Side-chain replacements in an antibody Fv modelled against a translational machinery protein

The target, a translational machinery protein, had the sequence: MSFFHAVLLIDHHTAKILQFDAKQVEIETVFEKTLHTRQHNSEVRTEHEFFTEVCNALDGITEILVVGSHMAQADFRRNIEKHHAAVAKRVVGWETVDHPTDAQLVAFARHYFAEHEREAQSPPAE

The starting antibody Fv had the sequence: VH: EVQLVQSGAEVKKPGESLKISCKGSGYTFSEYGVGWVRQMPGKGLEWMGMIDLPFGFLYYSEKFKVQVTISADKSISTAYLQWSSLKASDTAMYYCARGGVMRWSPLDYWGQGTLVTVSS VL: DIVMTQTPLSLSVTPGQPASISCRSSQSLLDGRANNKLHWYLQKPGQSPQLLIYEASRRFSGVPDRFSGSGSGTDFTLKISRVEAEDVGVYYCMQAAEVPSTFGQGTKVEIK

A model of the two together, with the target as the first chain:
Amino acid sequence: MSFFHAVLLIDHHTAKILQFDAKQVEIETVFEKTLHTRQHNSEVRTEHEFFTEVCNALDGITEILVVGSHMAQADFRRNIEKHHAAVAKRVVGWETVDHPTDAQLVAFARHYFAEHEREAQSPPAE
Amino acid sequence: EVQLVQSGAEVKKPGESLKISCKGSGYTFSEYGVGWVRQMPGKGLEWMGMIDLPFGFLYYSEKFKVQVTISADKSISTAYLQWSSLKASDTAMYYCARGGVMRWSPLDYWGQGTLVTVSS
Amino acid sequence: DIVMTQTPLSLSVTPGQPASISCRSSQSLLDGRANNKLHWYLQKPGQSPQLLIYEASRRFSGVPDRFSGSGSGTDFTLKISRVEAEDVGVYYCMQAAEVPSTFGQGTKVEIK
């Protein structure tokens, strides 16, 4: 079952997807490389295949916050805008944060989404 | 009511270490951020970095990232700015200011400033 | 880094007359949250900076209504409808859209 909100921590080799509501957090990790290959061939996922699996793991999520290095975000953004428009429309923000823990990410994302909703509904001040 | 009180003026020599403090009162310190701003004599304001206490995130201007360390002790409602090795070019007024929950919030309440003088 | 450019850098105003300060950013300060992350500060002589306007147009608590902010994207304006003696000081815009936050050079306002 998919949650309404997720934060995605992405680099070029792994993606951590933390789906949550007020009480629960579920974590999924997508890896760029498969562990083993056939003897005659070495299979390494293309960047496109990696990002497609990340997008599949985000299926059903309504609002997504993307966190990661500037380079990983730029490459992911380019890919989803070209190949995964539905996911691209669900991304509400892009942030660079240094080495966050899972707990920090979830706390940050909860406030991020609350502020995003407040700003979308509130008129300019007094 | 909301106040940020900074430690007193410092006179130091090049190569010495220094840690200056910023104590918040009149609000729940751990629910806000603390930013640091430098003002060199006769110059404008420069944003150095900040700590978002709710999340524990640190943000630095690249100009200052290697030069200073930003930290906080929530148990005594105090933020710190620290140099391991001062340079004469570090002579300036240093302000702390309260930020909001998110990094893009304004710096709404400011400390009185700490004058740091570094000379031989 | 986003460069913030203020004009003018110095302004002499007759008491009771309006003043206007421009701030231009090298990049748009609108983010995906639909707010301009642009704030205005005043540093009176010998004092710490104080917040006047946040999010381009919102007046901070206790700030007189003669101060107003406007603009969006890259071009912003702070207006003082009737300058008073206590308004003397240096005015700064600051962007918080991107790390590092950056200030404009400052606009010194004096009474003539």

The site comprised a target helix running from Gln104 to Ala120, a neighbouring strand and loop from Glu95 to Pro100, and the tail beyond the helix. The heavy chain covered a largely aromatic surface at Phe108, His111 and Tyr112, while the light chain lay near Arg118 and Glu119. Residues are numbered sequentially along each chain, without an antibody numbering scheme. All structures and binding effects were model predictions, and experiments might show otherwise. Each mutant was made from, and compared with, the best design up to that point, termed the parent.

Heavy-chain Met102→Arg ranked far worse than the parent. In CDR-H3, the methionine had nestled among target Phe108, His111, Tyr112 and Glu115, whereas the mutant could not be placed reliably. Despite the nearby glutamate, this mostly aromatic setting probably suited a flexible, nonpolar side chain better than a charge that is costly to remove from water.

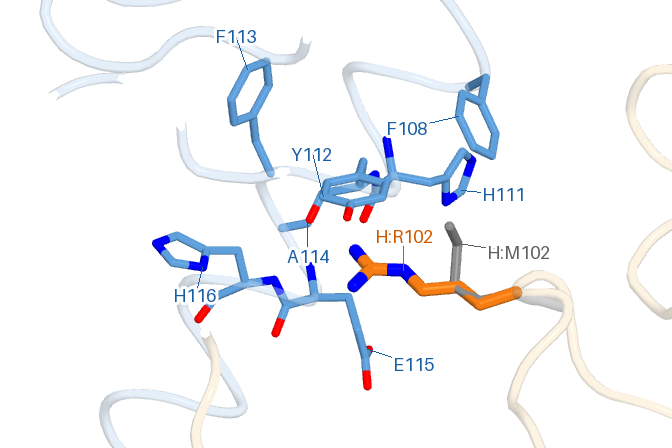
Heavy-chain Met102→Arg laid onto the parent's pose, with the old side chain in gray, the new one in orange and target residues, including Phe108, His111, Tyr112 and Glu115, in blue. Dashes in these pictures mark polar contacts in a single prediction; a bond that most other predictions lack is treated as absent in the text.

Heavy-chain Arg103→Tyr + Trp104→Lys was predicted to be severely damaging. In the parent, Arg103 formed a salt bridge with target Glu95 and Trp104 lay against target Tyr112. No dependable complex was obtained for the mutant. It had given up both a complementary charge and a broad aromatic face in CDR-H3, and their effects could not be separated here.

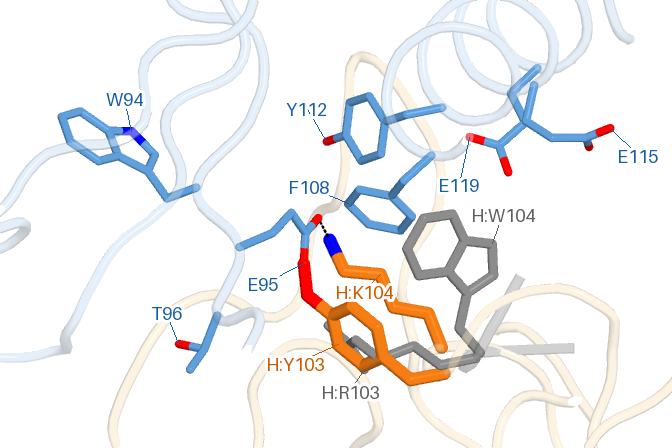
Heavy-chain Arg103→Tyr + Trp104→Lys, with target residues including Trp94, Glu95, Tyr112 and Glu115.

Heavy-chain Phe57→Met was predicted to be tolerated, ranking about level with the parent, which was retained. The CDR-H2 phenylalanine had rested against target Val97, Pro100, Gln104 and Phe108. Methionine kept these partners and also reached Leu105, suggesting that a pliable hydrophobic chain could stand in for the ring. Target Asp98 additionally gained a backbone hydrogen bond with heavy-chain Leu58, a contact with heavy-chain Tyr60 and a salt bridge with heavy-chain Lys65, without any net advantage.

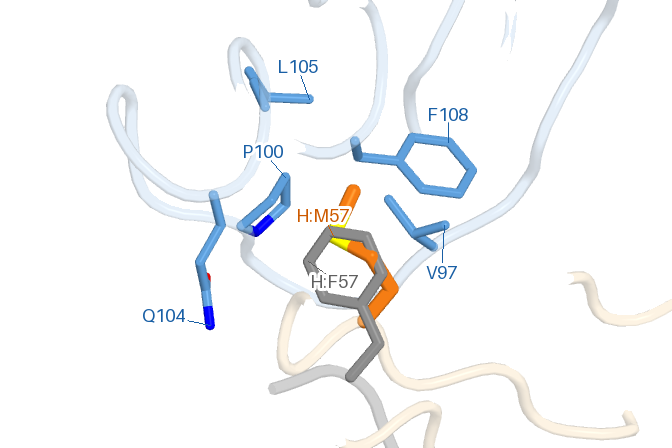
Heavy-chain Phe57→Met among target Val97, Pro100, Gln104, Leu105 and Phe108.

The mutant carrying heavy-chain Phe57→Trp + Arg103→Tyr was predicted to bind far more weakly. It enlarged the ring facing target Val97, Pro100, Gln104 and Phe108 and removed the charge paired with target Glu95. Either crowding or the missing salt bridge could have been responsible, but the modelled arrangement was too uncertain to tell.

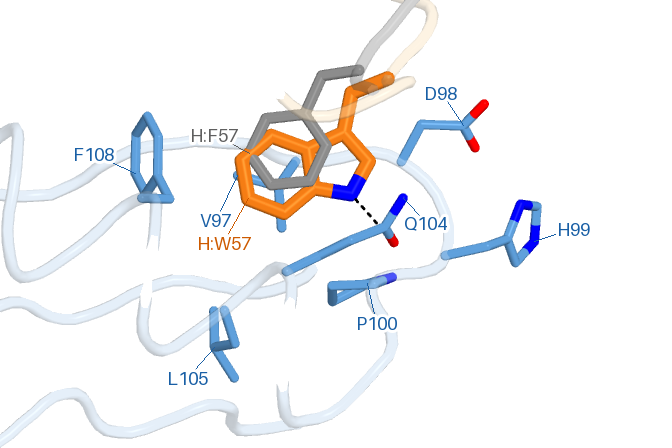
Heavy-chain Phe57→Trp, with target residues including Val97, Pro100, Gln104 and Phe108.

Light-chain Asn36→Phe ranked better and became the parent. Neither side chain made a persistent target contact from this CDR-L1 position, although a salt bridge appeared between light-chain Glu55 and target Arg118. The larger, nonpolar residue may have altered how the light-chain loops sat, but no direct contact explained the gain.

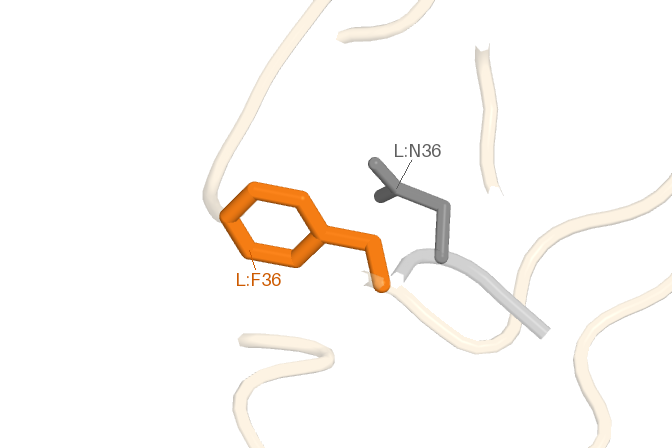
Light-chain Asn36→Phe, with no target residue near enough to be drawn.

Light-chain Arg33→Asn left the ranking essentially unchanged and was not carried forward. In the new parent, this CDR-L1 arginine hydrogen-bonded to the backbone of target His116 and lay against His116 and Ala120. The shorter asparagine contacted target Glu119 instead. The position therefore seemed able to accept different polar side chains with different partners.

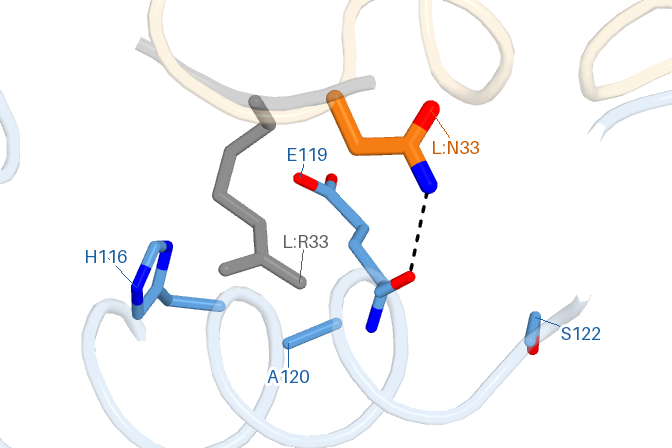
Light-chain Arg33→Asn beside target His116, Glu119, Ala120 and Ser122.

With heavy-chain Arg103→Lys, the Fv was predicted to bind far worse. The parent's arginine was paired with target Glu95, and although lysine preserved the charge, the mutant had no well-defined position on the target. Charge alone was apparently insufficient. Arginine reaches further, and its flat guanidinium group can engage both oxygens of a carboxylate, a geometry that this site may have required.

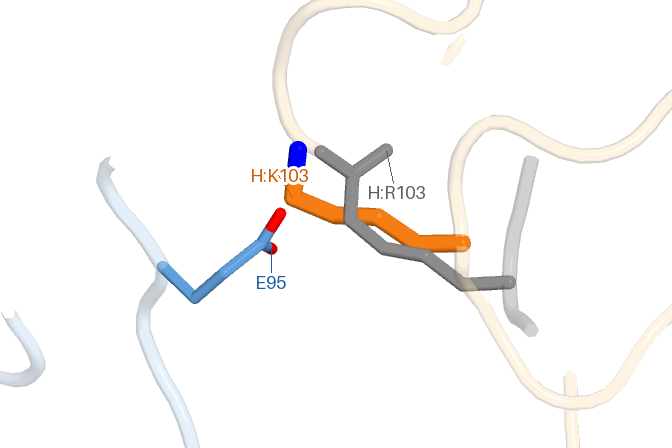
Heavy-chain Arg103→Lys opposite target Glu95.

Heavy-chain Asp52→Leu was predicted to be advantageous and joined light-chain Phe36 in the parent. Neither aspartate nor leucine consistently touched the target, so the contacts left this result unexplained. One possibility is that exchanging a charge for a hydrophobic group steadied CDR-H2, the loop presenting heavy-chain Phe55 and Phe57.

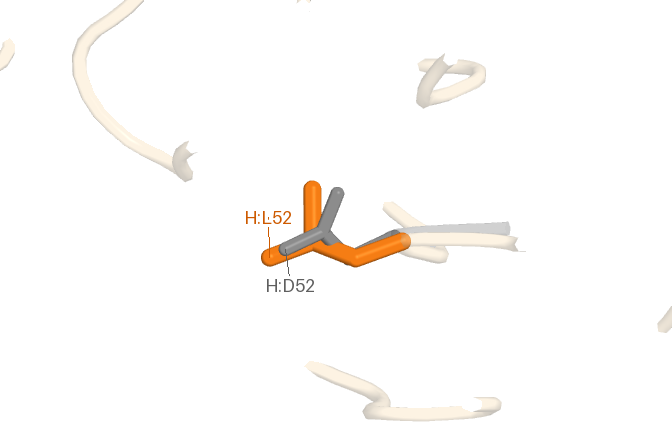
Heavy-chain Asp52→Leu, with no target residue close enough to appear.

Heavy-chain Phe57→Pro ranked far worse. The phenylalanine had covered target Val97, Pro100, Gln104 and Phe108, but no trustworthy binding mode emerged with proline. Unlike methionine, proline has little reach and restricts the backbone, so it may have both left this patch uncovered and distorted the loop.

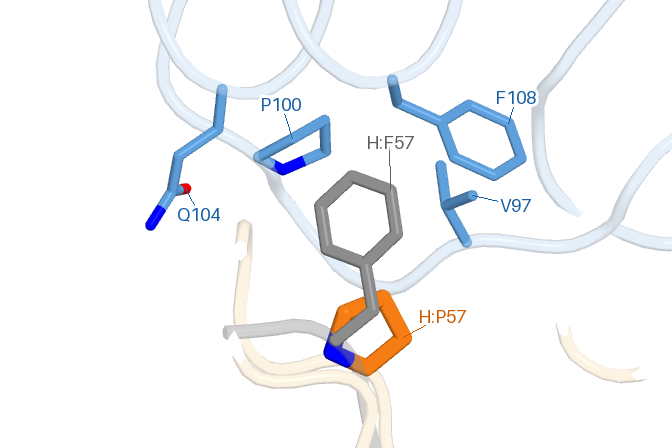
Heavy-chain Phe57→Pro with target Val97, Pro100, Gln104 and Phe108.

The light-chain Glu55→Gln mutant was predicted to bind more weakly than the parent. This CDR-L2 glutamate had mixed surroundings, forming a salt bridge with target Arg118 while lying near the like charges of Glu115 and Glu119. Glutamine only grazed target Ala125. Neutralising the side chain removed attraction and repulsion together, and the outcome suggested that the attraction had counted for more.

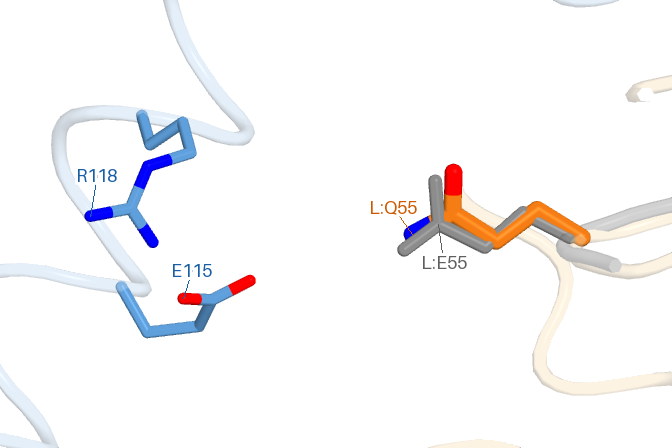
Light-chain Glu55→Gln near target Glu115 and Arg118.

Heavy-chain Phe57→Trp + light-chain Arg33→Phe ranked worse. Tryptophan kept the phenylalanine's partners, target Val97, Pro100, Gln104 and Phe108. On the light chain, the arginine had lain against target Glu119 in this parent, whereas the new ring met Val92, Tyr112, Phe113 and His116. Wider nonpolar contact thus did not ensure a better design. A strained fit of the tryptophan or the loss of positive charge near Glu119 might have contributed, but neither replacement was tested alone.

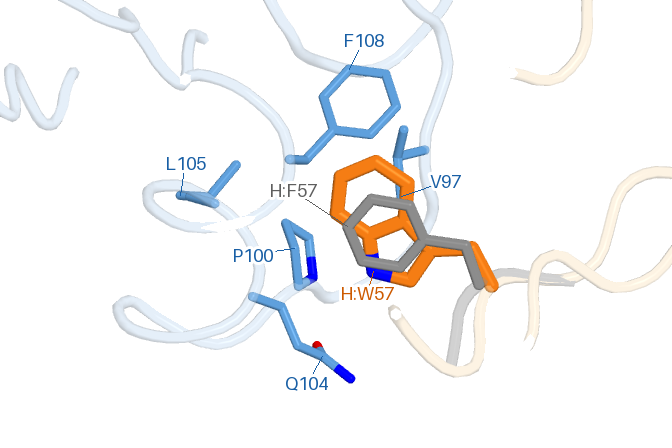
Heavy-chain Phe57→Trp among target Val97, Pro100, Gln104, Leu105 and Phe108.

Heavy-chain Trp104→Met was predicted to be highly damaging. The tryptophan had spanned target Tyr112 and Glu115, while methionine retained only Tyr112, and a new hydrogen bond from light-chain Arg58 to target Ser122 did not compensate. In contrast to heavy-chain position 57, this position appeared to need more than hydrophobicity, probably the breadth and rigidity of the indole ring.

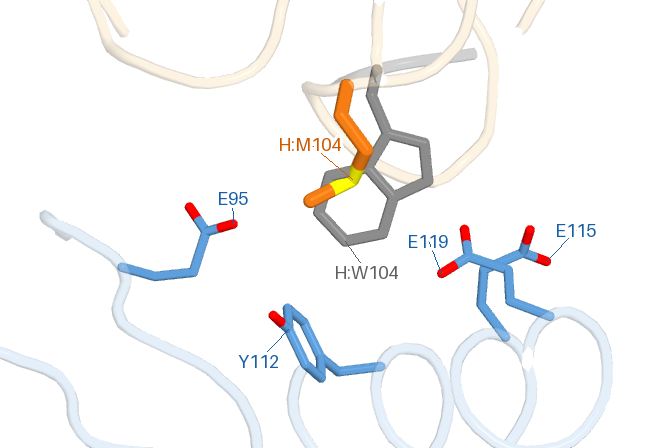
Heavy-chain Trp104→Met with target Glu95, Tyr112, Glu115 and Glu119.

Far weaker binding was predicted for heavy-chain Phe57→Asn. A short polar amide replaced the ring that had met target Val97, Pro100, Gln104 and Phe108, and the complex could no longer be modelled with confidence. Read alongside the methionine and proline mutants, this pointed to a need for both nonpolar character and sufficient length.

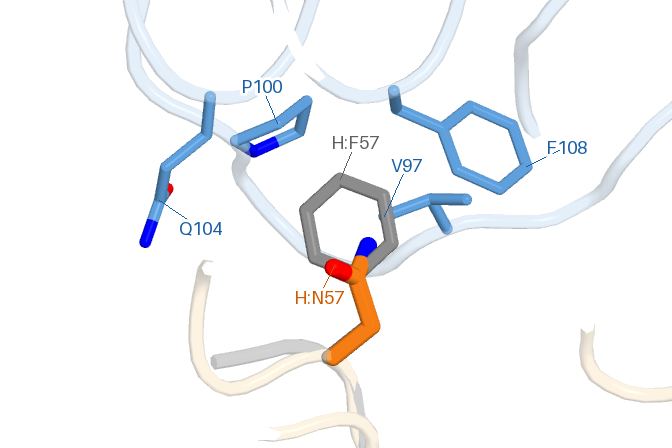
Heavy-chain Phe57→Asn laid onto the parent's pose, with target Val97, Pro100, Gln104 and Phe108.

Heavy-chain Trp104→Lys, made on its own, ranked far worse than the parent. In place of the ring's contacts with target Tyr112 and Glu115, lysine hydrogen-bonded to the backbone of target Trp94 and lay along Glu95. The Fv shifted, heavy-chain Tyr59 gained a hydrogen bond to the backbone of target Thr96, and light-chain Glu55 was no longer close to target Glu115. These seemingly favourable polar changes apparently could not replace the tryptophan's fit against the helix, in agreement with the methionine mutant at this position.

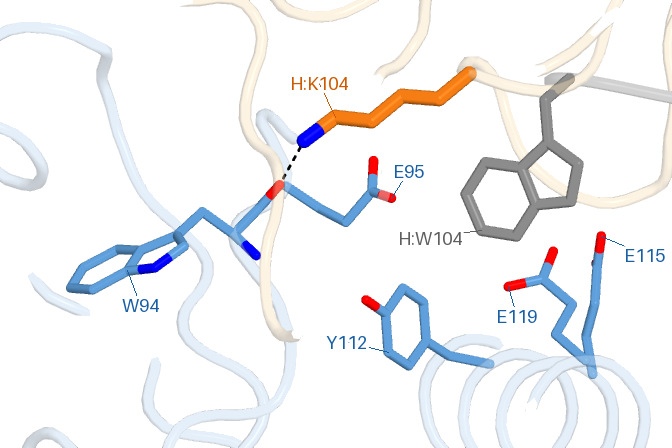
Heavy-chain Trp104→Lys with target Trp94, Glu95, Tyr112, Glu115 and Glu119.

Heavy-chain Tyr59→Phe + light-chain Lys37→Arg was predicted to bind more tightly, and both replacements were carried forward. The CDR-H2 tyrosine had only brushed target Glu95, Thr96, Val97 and Phe108, whereas phenylalanine settled against Val97. In CDR-L1, arginine preserved the lysine's salt bridge with target Glu119, and light-chain Arg33 now paired with that glutamate too. Removing the hydroxyl may have improved the nonpolar fit, and the arginines may have complemented Glu119 better, but the gain could not be assigned to either replacement.

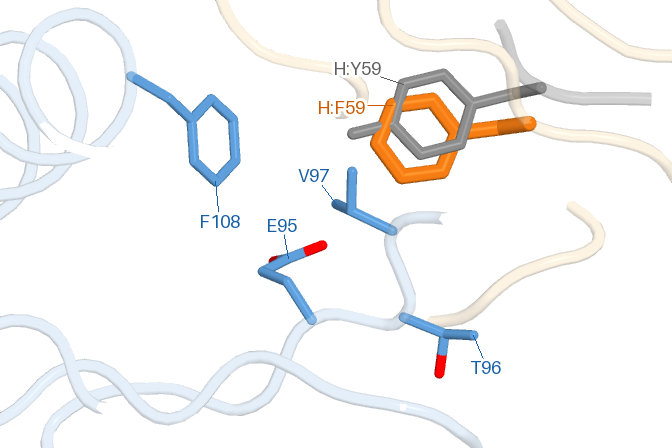
Heavy-chain Tyr59→Phe beside target Glu95, Thr96, Val97 and Phe108.

Heavy-chain Val101→His + light-chain Phe36→Ala ranked far worse. Histidine kept the CDR-H3 valine's contact with target His111, though with a larger, more polar group. Light-chain Phe36 had by now come to rest against target Glu119, and alanine made no lasting contact in its place. The salt bridges from light-chain Arg33 to target Glu119 and from light-chain Glu55 to target Arg118 were lost, and Glu55 approached the like charge of Glu119. A new hydrogen bond from light-chain Asn35 to target Glu119 and the separation of light-chain Arg58 from target Arg118 did not make up the loss. The pattern was consistent with Phe36 organising the light-chain contacts, although the histidine could also have been costly.

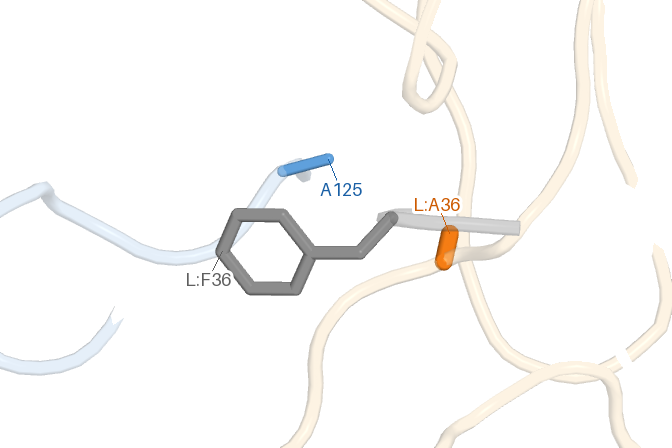
Light-chain Phe36→Ala, with the parent laid onto the mutant's pose and target Ala125 drawn.

The best design overall carried heavy-chain Asp52→Leu + Tyr59→Phe and light-chain Asn36→Phe + Lys37→Arg. It ranked far better than the starting Fv, and its interface was predicted with confidence.

Its sequence was: VH: EVQLVQSGAEVKKPGESLKISCKGSGYTFSEYGVGWVRQMPGKGLEWMGMILLPFGFLFYSEKFKVQVTISADKSISTAYLQWSSLKASDTAMYYCARGGVMRWSPLDYWGQGTLVTVSS VL: DIVMTQTPLSLSVTPGQPASISCRSSQSLLDGRANFRLHWYLQKPGQSPQLLIYEASRRFSGVPDRFSGSGSGTDFTLKISRVEAEDVGVYYCMQAAEVPSTFGQGTKVEIK

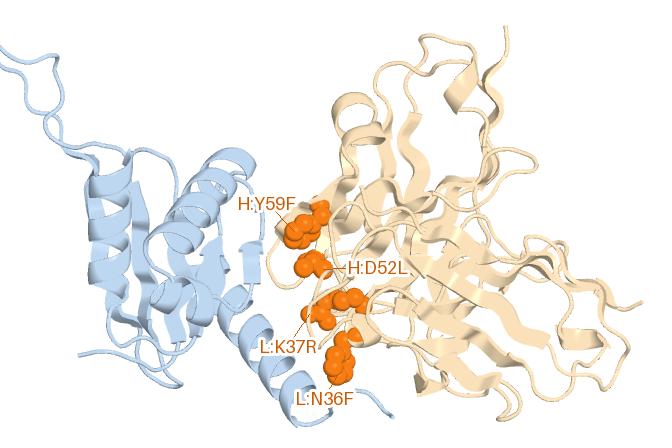
The whole final complex, with the target in pale blue, the Fv in pale orange and the side chains that differ from the start as orange spheres.

Taken together, the predictions favoured a hydrophobic heavy-chain core flanked by specific charge pairs. In CDR-H3, they favoured Met102 among target Phe108, His111 and Tyr112, Arg103 opposite target Glu95, and Trp104 across target Tyr112 and Glu115. In CDR-H2, position 57 was best served by phenylalanine or methionine over target Val97, Pro100 and Phe108, and leucine was preferred to aspartate at position 52 without steady contact. Heavy-chain Phe55 and Val101 also lay against the helix, but their individual contributions were not tested. On the light chain, the predictions favoured phenylalanine at position 36, an acidic residue at 55 facing target Arg118, and positive charge around target Glu119. Light-chain Arg37 was supported only in combination with heavy-chain Phe59, and light-chain position 33 tolerated asparagine in an earlier parent.

The changes to avoid, according to the predictions, were a positive charge at heavy-chain 102 or 104, a smaller substitute for heavy-chain Trp104, proline or a short polar residue at heavy-chain 57, neutralisation of light-chain Glu55, and even the conservative exchange of heavy-chain Arg103 for lysine.